Scientist: The target is a eukaryotic thioredoxin: MVKSIESYDEFKQIINNGKVVVIDFWATWCGPCKVISPIFEKLGQKEEFSSIEYYKVDVDAQEQIAQEVAVRAMPTFIAFKNGEKIGSTVGANPGGLEKFLKEVVTA

The starting nanobody is: EVQLVESGGGLVQPGRSLTLSCAASGFTPSSYIMGWYRQAPGKQRELVAAIRGGMYTYADSVKGRFTISRDNAKNSIYLQMNSLRPEDTALYYCAALDIREGVTYWGQGTQVTVSS

The predicted pose of the binder on its target:
């Protein structure tokens, strides 16, 4: 289940919770974001990826988060562990997103 | 009052390039989402590219060929269209979206025709 991050403080707590966290950075005006979002939800439900925690950030609602992570192209998926970015993938590519999750699940 | 004026459309051969321009007035472009949409005959209007601040998105069909950019000093956005194909033929619209009000403003459109 993909949960929304609703504040900068919450973001800092989440990326520092000791687990691999993957965050979907999206916007309402990003058509490709809307296409990939249900795929991200479905992939996150697979047993293979069950150790990852999944979140989403609306870049317009969370400008401080978006600025800190320097999001440019959307959609962007970023993985964090222990407060550090451990990888990212850009674009609404289902195969690329699945490959990315496989790369970060053992981090 | 928000006004959007497109220019730069025309008839070009496949493989060629065009740059579309959109002059905006009546608002500060950095406070709106700016974008390009297109509508081919018999099809629905579709997003081509959009930009807000330093963030952007492209339709998959134009990735790597089209580039959206913004010049705040000129209050303008641009669409650089490279490697044009016949399927890019459409009426291209500049759009400004006010997320807070949920309102989209449209220009009148500029025609791009890609034909050999």
């Amino acid at each position: 289940m993909v949960k929304s991050i609703e504040s900068y403080d919450e973001f800092k707590q989440i990326i520092n919770n000791g687990k691999v966290v993957v965050i979907d950075f999206w916007a309402t005006w990003c058509g490709p974001c809307k296409v990939i979002s249900p795929i991200f939800e479905k992939l996150g439900q697979k047993e293979e990826f069950s150790s990852i925690e999944y979140y989403k950030v609306d870049v317009d609602a969370q400008e401080q988060i978006a600025q800190e992570v320097a999001v440019r192209a959307m959609p962007t998926f970023i993985a964090f562990k222990n407060g550090e970015k451990i990888g990212s993938t850009v674009g609404a590519n289902p195969g690329g997103l699945e490959k990315f999750l496989k790369e970060v699940v053992t981090a | 009052e928000v006004q959007l004026v497109e220019s730069g459309g025309g008839l070009v051969q496949p493989g060629r390039s065009l740059t579309l321009s959109c002059a905006a007035s009546g608002f500060t472009p950095s406070s709106y989402i700016m974008g390009w949409y297109r509508q081919a005959p018999g099809k629905q209007r579709e997003l081509v590219a959009a930009i807000r601040g330093g963030m952007y998105t492209y339709a998959d069909s134009v990735k790597g060929r089209f580039t959206i950019s913004r010049d705040n000093a000129k209050n303008s956005i641009y669409l650089q269209m490279n490697s044009l194909r016949p399927e890019d033929t459409a009426l291209y619209y500049c759009a400004a979206l006010d997320i807070r009000e949920g309102v989209t403003y449209w220009g009148q459109g500029t025609q791009v025709t890609v034909s050999s």

Colleague: Every structure and outcome here is a computed prediction, with no laboratory measurement behind it.

Scientist: The first round is R52S/I99L, numbering sequentially along each chain. Binder Arg52 lies against target Trp29 and Asp60 and forms salt bridges with Asp60 and Glu63, while binder Ile99 only grazes Asp60. What happens?

Colleague: The pair is a predicted loss, so the starting sequence remains the working design. The variant cannot be placed reliably on the target. Serine may be too short to replace arginine's contacts, but this round alone cannot separate the changes.

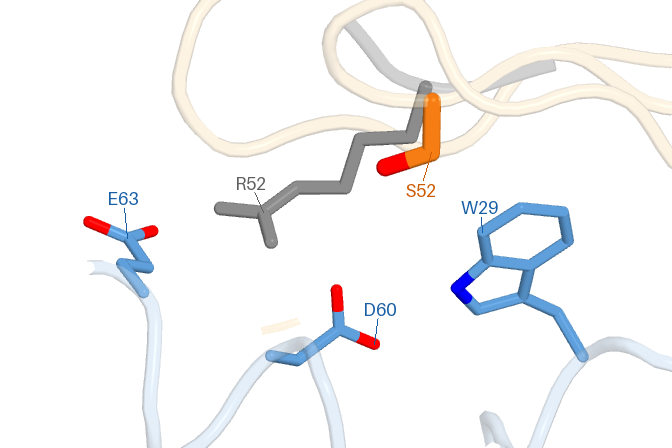
R52S laid onto the earlier pose, with the old side chain gray, the new one orange, and target Trp29, Asp60 and Glu63 blue. The close-ups each come from a single predicted structure, whose polar contacts are dashed; the discussion ignores those that don't recur across predictions.

Scientist: What about I99L alone, at that glancing contact with target Asp60?

Colleague: Predicted binding is about the same, and Ile99 stays. Leucine's contacts are uncertain, but the result points to R52S as the likelier cause of the previous loss.

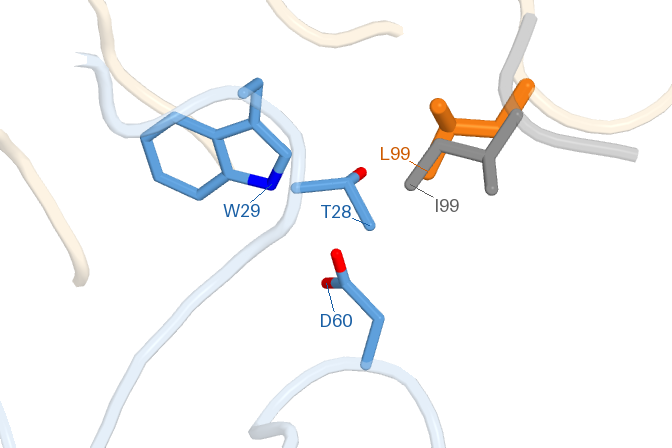
I99L with target Thr28, Trp29 and Asp60.

Scientist: Next is R52H/Y56W. Arg52 holds those salt bridges, while binder Tyr56 rests on target Arg72 and Ala73 and makes backbone-to-backbone hydrogen bonds with Arg72 and Met74.

Colleague: That variant is predicted to bind more weakly and is dropped. No dependable pose emerges. Histidine is shorter than arginine and mostly neutral, and tryptophan is bulkier than tyrosine, so either could be responsible.

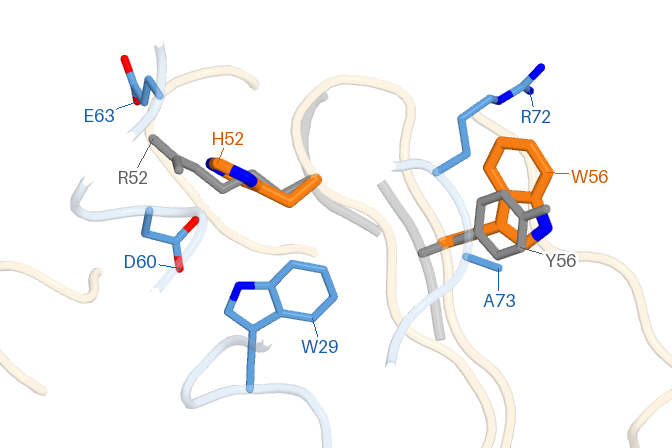
R52H/Y56W on the earlier pose, with target Trp29, Asp60, Glu63, Arg72 and Ala73.

Scientist: How does T57F fare? Binder Thr57 touches target Trp29 and Cys30 and hydrogen-bonds to the backbone of Met74.

Colleague: It gives a predicted loss, so threonine stays. The new contacts are unclear, but phenylalanine has no hydroxyl to offer a hydrogen bond, and its ring may crowd these target loops.

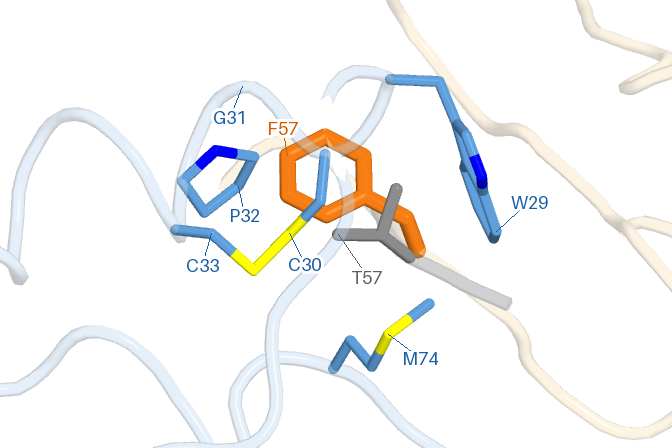
T57F on the earlier pose, with target Trp29 through Cys33 and Met74.

Scientist: And R52L, replacing the arginine that meets target Trp29, Asp60 and Glu63?

Colleague: It is predicted to bind more weakly and is set aside. Its placement is uncertain. Leucine could in principle lie against tryptophan, but it probably makes a poor partner for the two acidic residues.

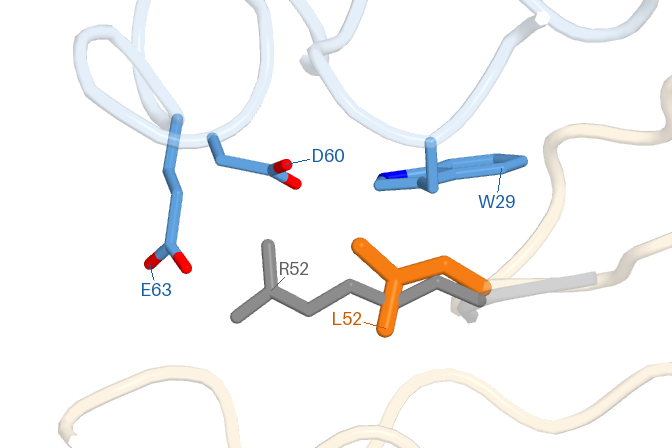
R52L on the earlier pose, with target Trp29, Asp60 and Glu63.

Scientist: What does T57Y do, where threonine sits among target Trp29, Cys30 and Met74?

Colleague: The result is a predicted loss, and Thr57 is retained. There is no trustworthy pose. Tyrosine has a hydroxyl but carries it far from the backbone, and the two aromatic variants together suggest that room is limited.

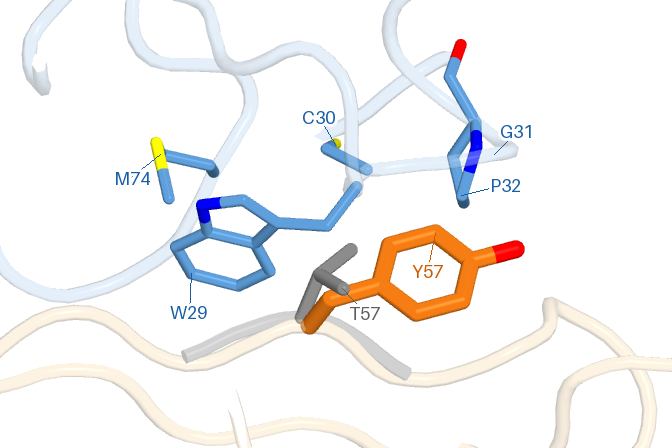
T57Y on the earlier pose, with target Trp29 through Pro32 and Met74.

Scientist: Now M55V/Y56W. Binder Met55 nestles against target Val59 and Val71, and Tyr56 runs alongside target Arg72 to Met74.

Colleague: This design is predicted to bind more weakly, and neither change is kept. Its contacts are unresolved. Valine may fall short of the hydrophobic patch that methionine reaches, or tryptophan may fit badly, but neither is tested alone.

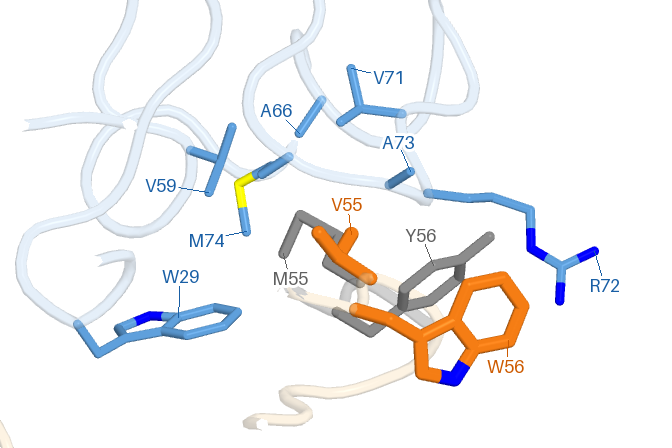
M55V/Y56W on the earlier pose, with target residues including Val59, Val71, Arg72 and Ala73.

Scientist: What of Y56T/G102N? Tyr56 leans on target Arg72 and Ala73, whereas binder Gly102, in CDR3, has no lasting target contact.

Colleague: Together they bring a predicted loss, leaving the working design as it is. The pose is uncertain. Removing the tyrosine ring is a plausible cause, though replacing a flexible glycine could also disturb CDR3.

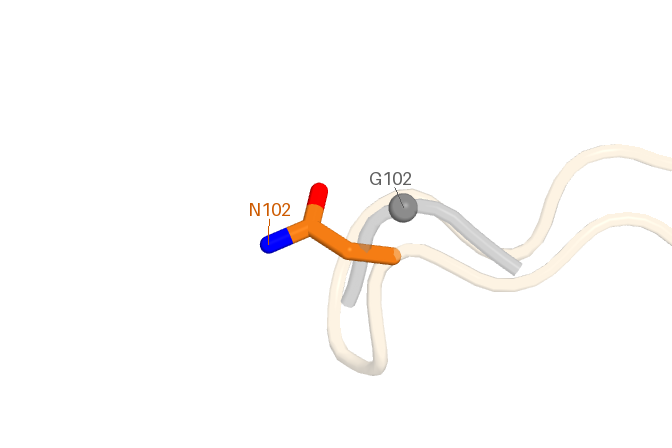
G102N on the earlier pose, with no target residue near enough to draw.

Scientist: Suppose R52W takes over arginine's place beside target Trp29, Asp60 and Glu63?

Colleague: That is a predicted loss, so arginine remains. The new ring cannot be located with confidence. A broad, rigid side chain may fit this spot less easily than a slender, flexible one.

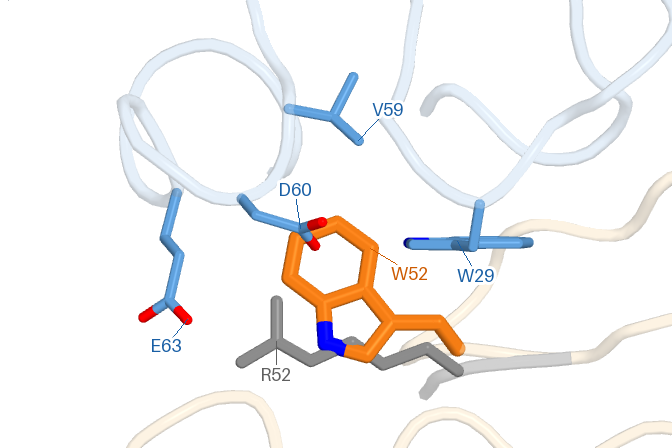
R52W on the earlier pose, with target Trp29, Val59, Asp60 and Glu63.

Scientist: How about R52M, at the same contacts with the target's tryptophan and acidic pair?

Colleague: The methionine variant is predicted to bind more weakly and is not kept. It has no reliable pose either. Methionine is long and flexible, so those properties alone seem insufficient.

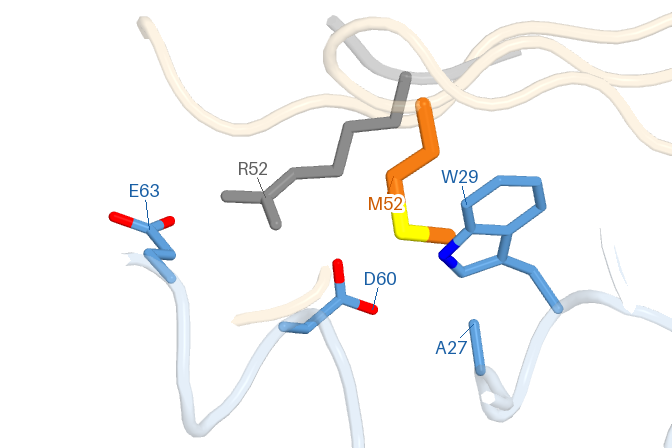
R52M on the earlier pose, with target Ala27, Trp29, Asp60 and Glu63.

Scientist: And R52I, where arginine covers target Trp29 and pairs with Asp60 and Glu63?

Colleague: A predicted loss follows, and Arg52 stays. Isoleucine's contacts are undetermined. It is nonpolar and branches close to the backbone, which may suit this partly charged surface poorly.

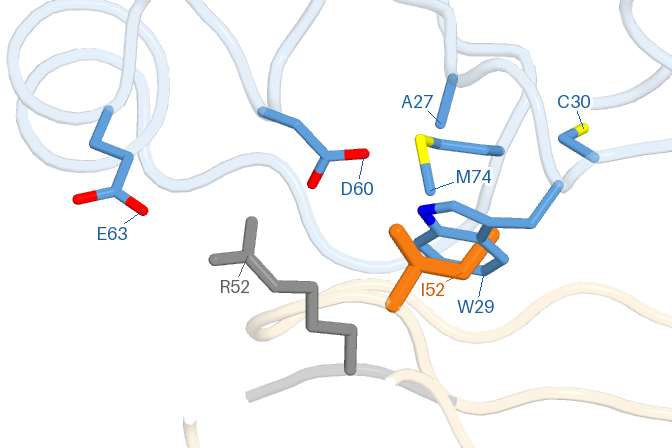
R52I on the earlier pose, with target residues including Trp29, Asp60 and Glu63.

Scientist: R52E reverses the charge of the residue bridging to target Asp60 and Glu63. What is the prediction?

Colleague: Essentially no change, and the working design keeps arginine. Glutamate would be expected to repel those acids, and without a dependable pose the contacts offer no explanation. The other losses at this position therefore cannot be put down simply to a missing positive charge.

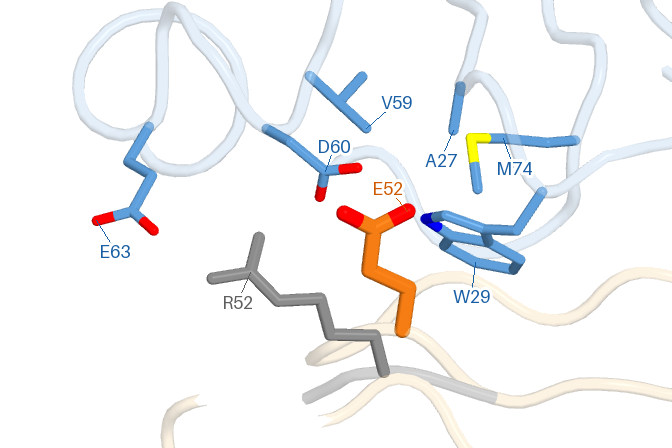
R52E on the earlier pose, with target residues including Trp29, Asp60 and Glu63.

Scientist: What happens with Y58I? Binder Tyr58, in CDR2, only brushes target Pro32.

Colleague: It brings a large predicted gain and enters the working design. Ile58 also just brushes Pro32, so direct contact does not account for the difference. Perhaps the beta-branched side chain steadies the neighboring binder stretch, Met55 to Thr57, in a shape that matches the target.

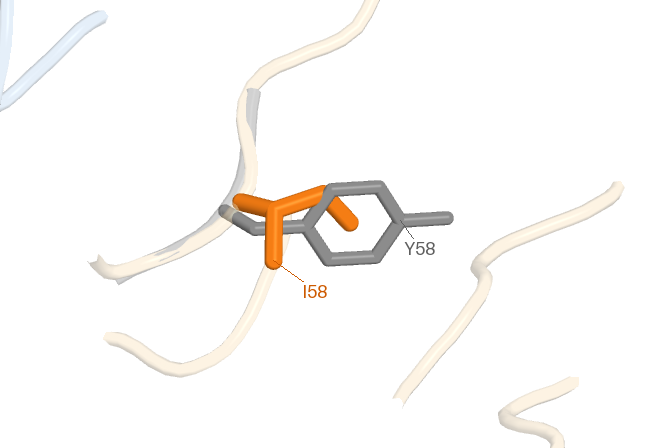
Y58I, with no target residue near enough to draw.

Scientist: On that background comes Y56T alone. Tyrosine still contacts target Arg72 and Ala73, with backbone hydrogen bonds to Arg72 and Met74.

Colleague: The variant is predicted to bind far more weakly, so Tyr56 stays. The nanobody adopts a different pose, in which Thr56 has no persistent target contact. Threonine has the same backbone groups, so the ring's packing probably helps hold that backbone pairing in place.

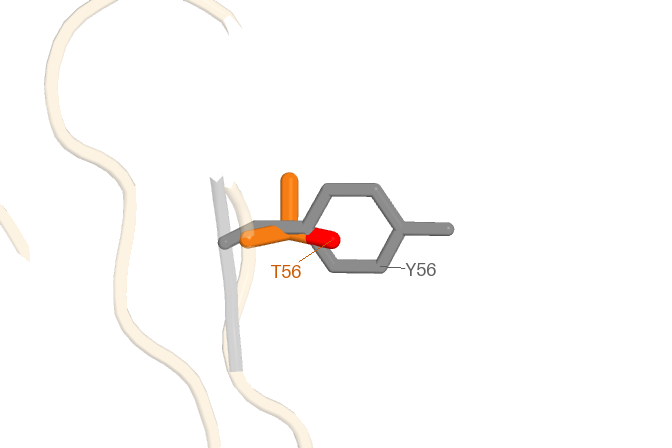
Y56T with the old binder laid onto the new pose, and no target residue near enough to draw.

Scientist: Next, M34R/G54H. Binder Met34, in CDR1, makes no consistent target contact, and binder Gly54 lightly touches target Val71 and Arg72.

Colleague: This pair is predicted to bind more tightly, and both changes join Y58I in the working design. His54 now rests against target Arg72, while Arg34 has no stable contact. Histidine offers a packing surface that glycine lacks, which may explain the gain, but an indirect contribution from Arg34 cannot be excluded.

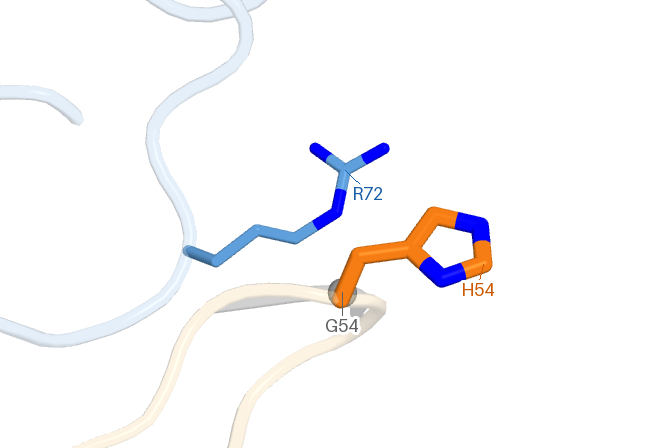
G54H with target Arg72.

Scientist: How does R52L behave in this working design, where arginine still meets target Trp29, Asp60 and Glu63?

Colleague: Here it is a large predicted loss and is discarded. No reliable pose is found. Leucine fares poorly on both backgrounds, suggesting that the accumulated changes do not make up for arginine's reach and polar contacts.

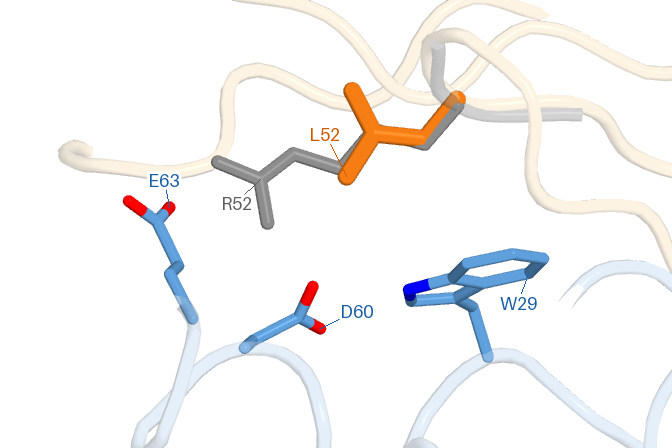
R52L laid onto the working design's pose, with target Trp29, Asp60 and Glu63.

Scientist: What about Y32V? Binder Tyr32, in CDR1, has no sustained contact with the target.

Colleague: That gives a predicted gain and is carried forward. Val32 has no sustained contact either, so the interface shows no direct cause. It might influence how the adjacent binder Ile33 sits against target Trp29.

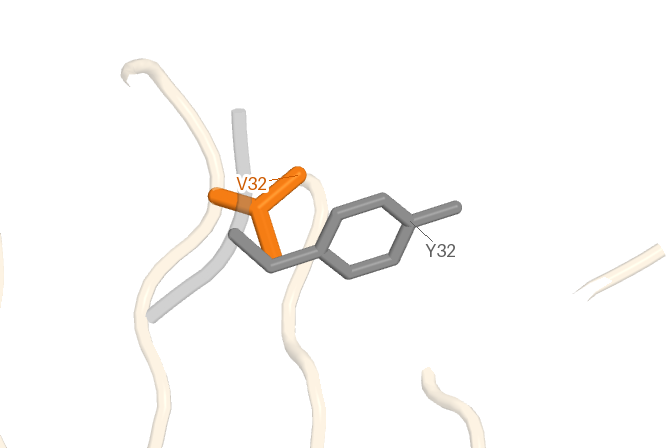
Y32V, with no target residue near enough to draw.

Scientist: With Val32 in place, what does Y56T do? Tyrosine retains its packing and backbone pairing along target Arg72 to Met74.

Colleague: The design is predicted to bind far more weakly, and tyrosine is kept. This time the pose cannot be settled. Even with binder His54 available to meet target Arg72, the tyrosine ring appears to matter.

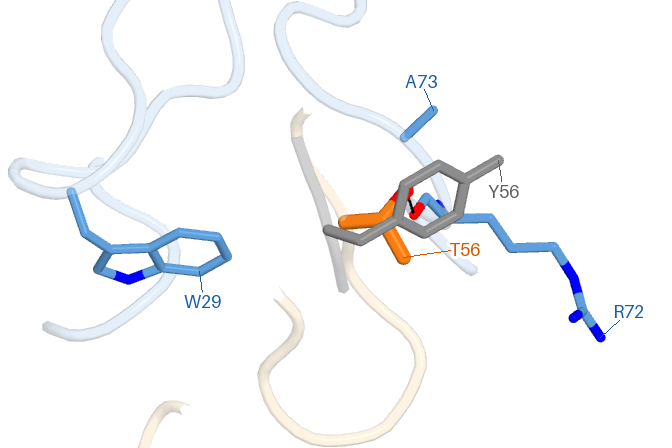
Y56T with target Trp29, Arg72 and Ala73.

Scientist: And I51F? Binder Ile51, in CDR2, makes only marginal contact with target Trp29.

Colleague: The predicted loss is large, so Ile51 stays. The pose changes, and Phe51 has no regular contact with the target. The larger ring may displace binder Ala50 and Arg52, which both lie against target Trp29 in the working design.

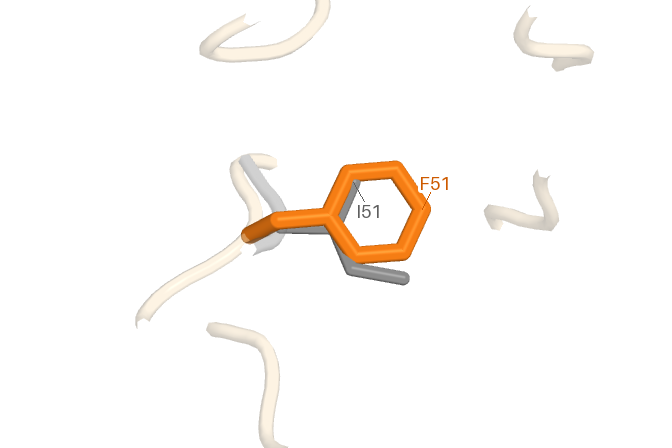
I51F with the old binder laid onto the new pose, and no target residue near enough to draw.

Scientist: Which variant ranks highest overall?

Colleague: The one carrying Y32V/M34R/G54H/Y58I, which has a confidently modelled interface and is predicted to bind far more tightly than the start. Its sequence is: EVQLVESGGGLVQPGRSLTLSCAASGFTPSSVIRGWYRQAPGKQRELVAAIRGHMYTIADSVKGRFTISRDNAKNSIYLQMNSLRPEDTALYYCAALDIREGVTYWGQGTQVTVSS

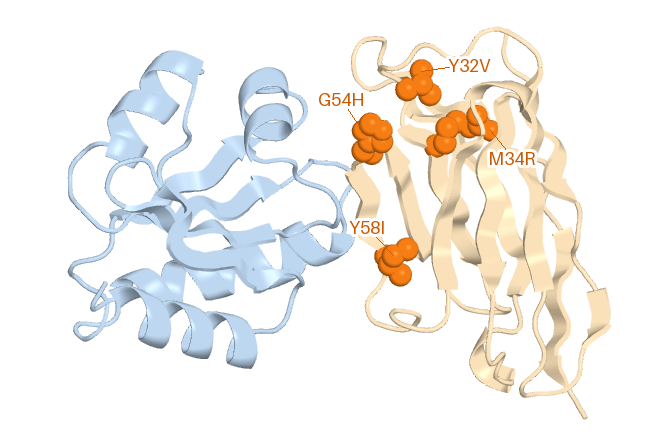
The whole final complex, with the target pale blue, the binder pale orange, and side chains that differ from the start as orange spheres.

Scientist: So what does this target want from a binder?

Colleague: The predictions favor an interface carried mainly by CDR2, against a site made mostly of loops. Binder Ile33, Ala50, Arg52 and Thr57 gather around target Trp29. Arg52 also forms salt bridges with target Asp60 and Glu63, and in the final design binder Arg100 pairs with Glu63 too. Arginine's long stem and polar tip appear to suit position 52, although glutamate's neutral result on the starting design leaves the role of charge open.

Further along the binder, the favored arrangement has a flexible hydrophobic Met55 reaching target Val59 and Val71, Tyr56 lying on target Arg72 and Ala73 with its backbone paired to the target's, and a small Thr57 hydrogen-bonding to the backbone of target Met74. His54 adds packing against target Arg72, though its predicted benefit is seen only together with Arg34.

The predictions argue against nonpolar replacements at binder position 52, threonine at 56, and phenylalanine or tyrosine at 57. Positions with little or no target contact matter as well: at 32, 51 and 58, they favor valine, isoleucine and isoleucine, respectively, over the aromatic alternatives.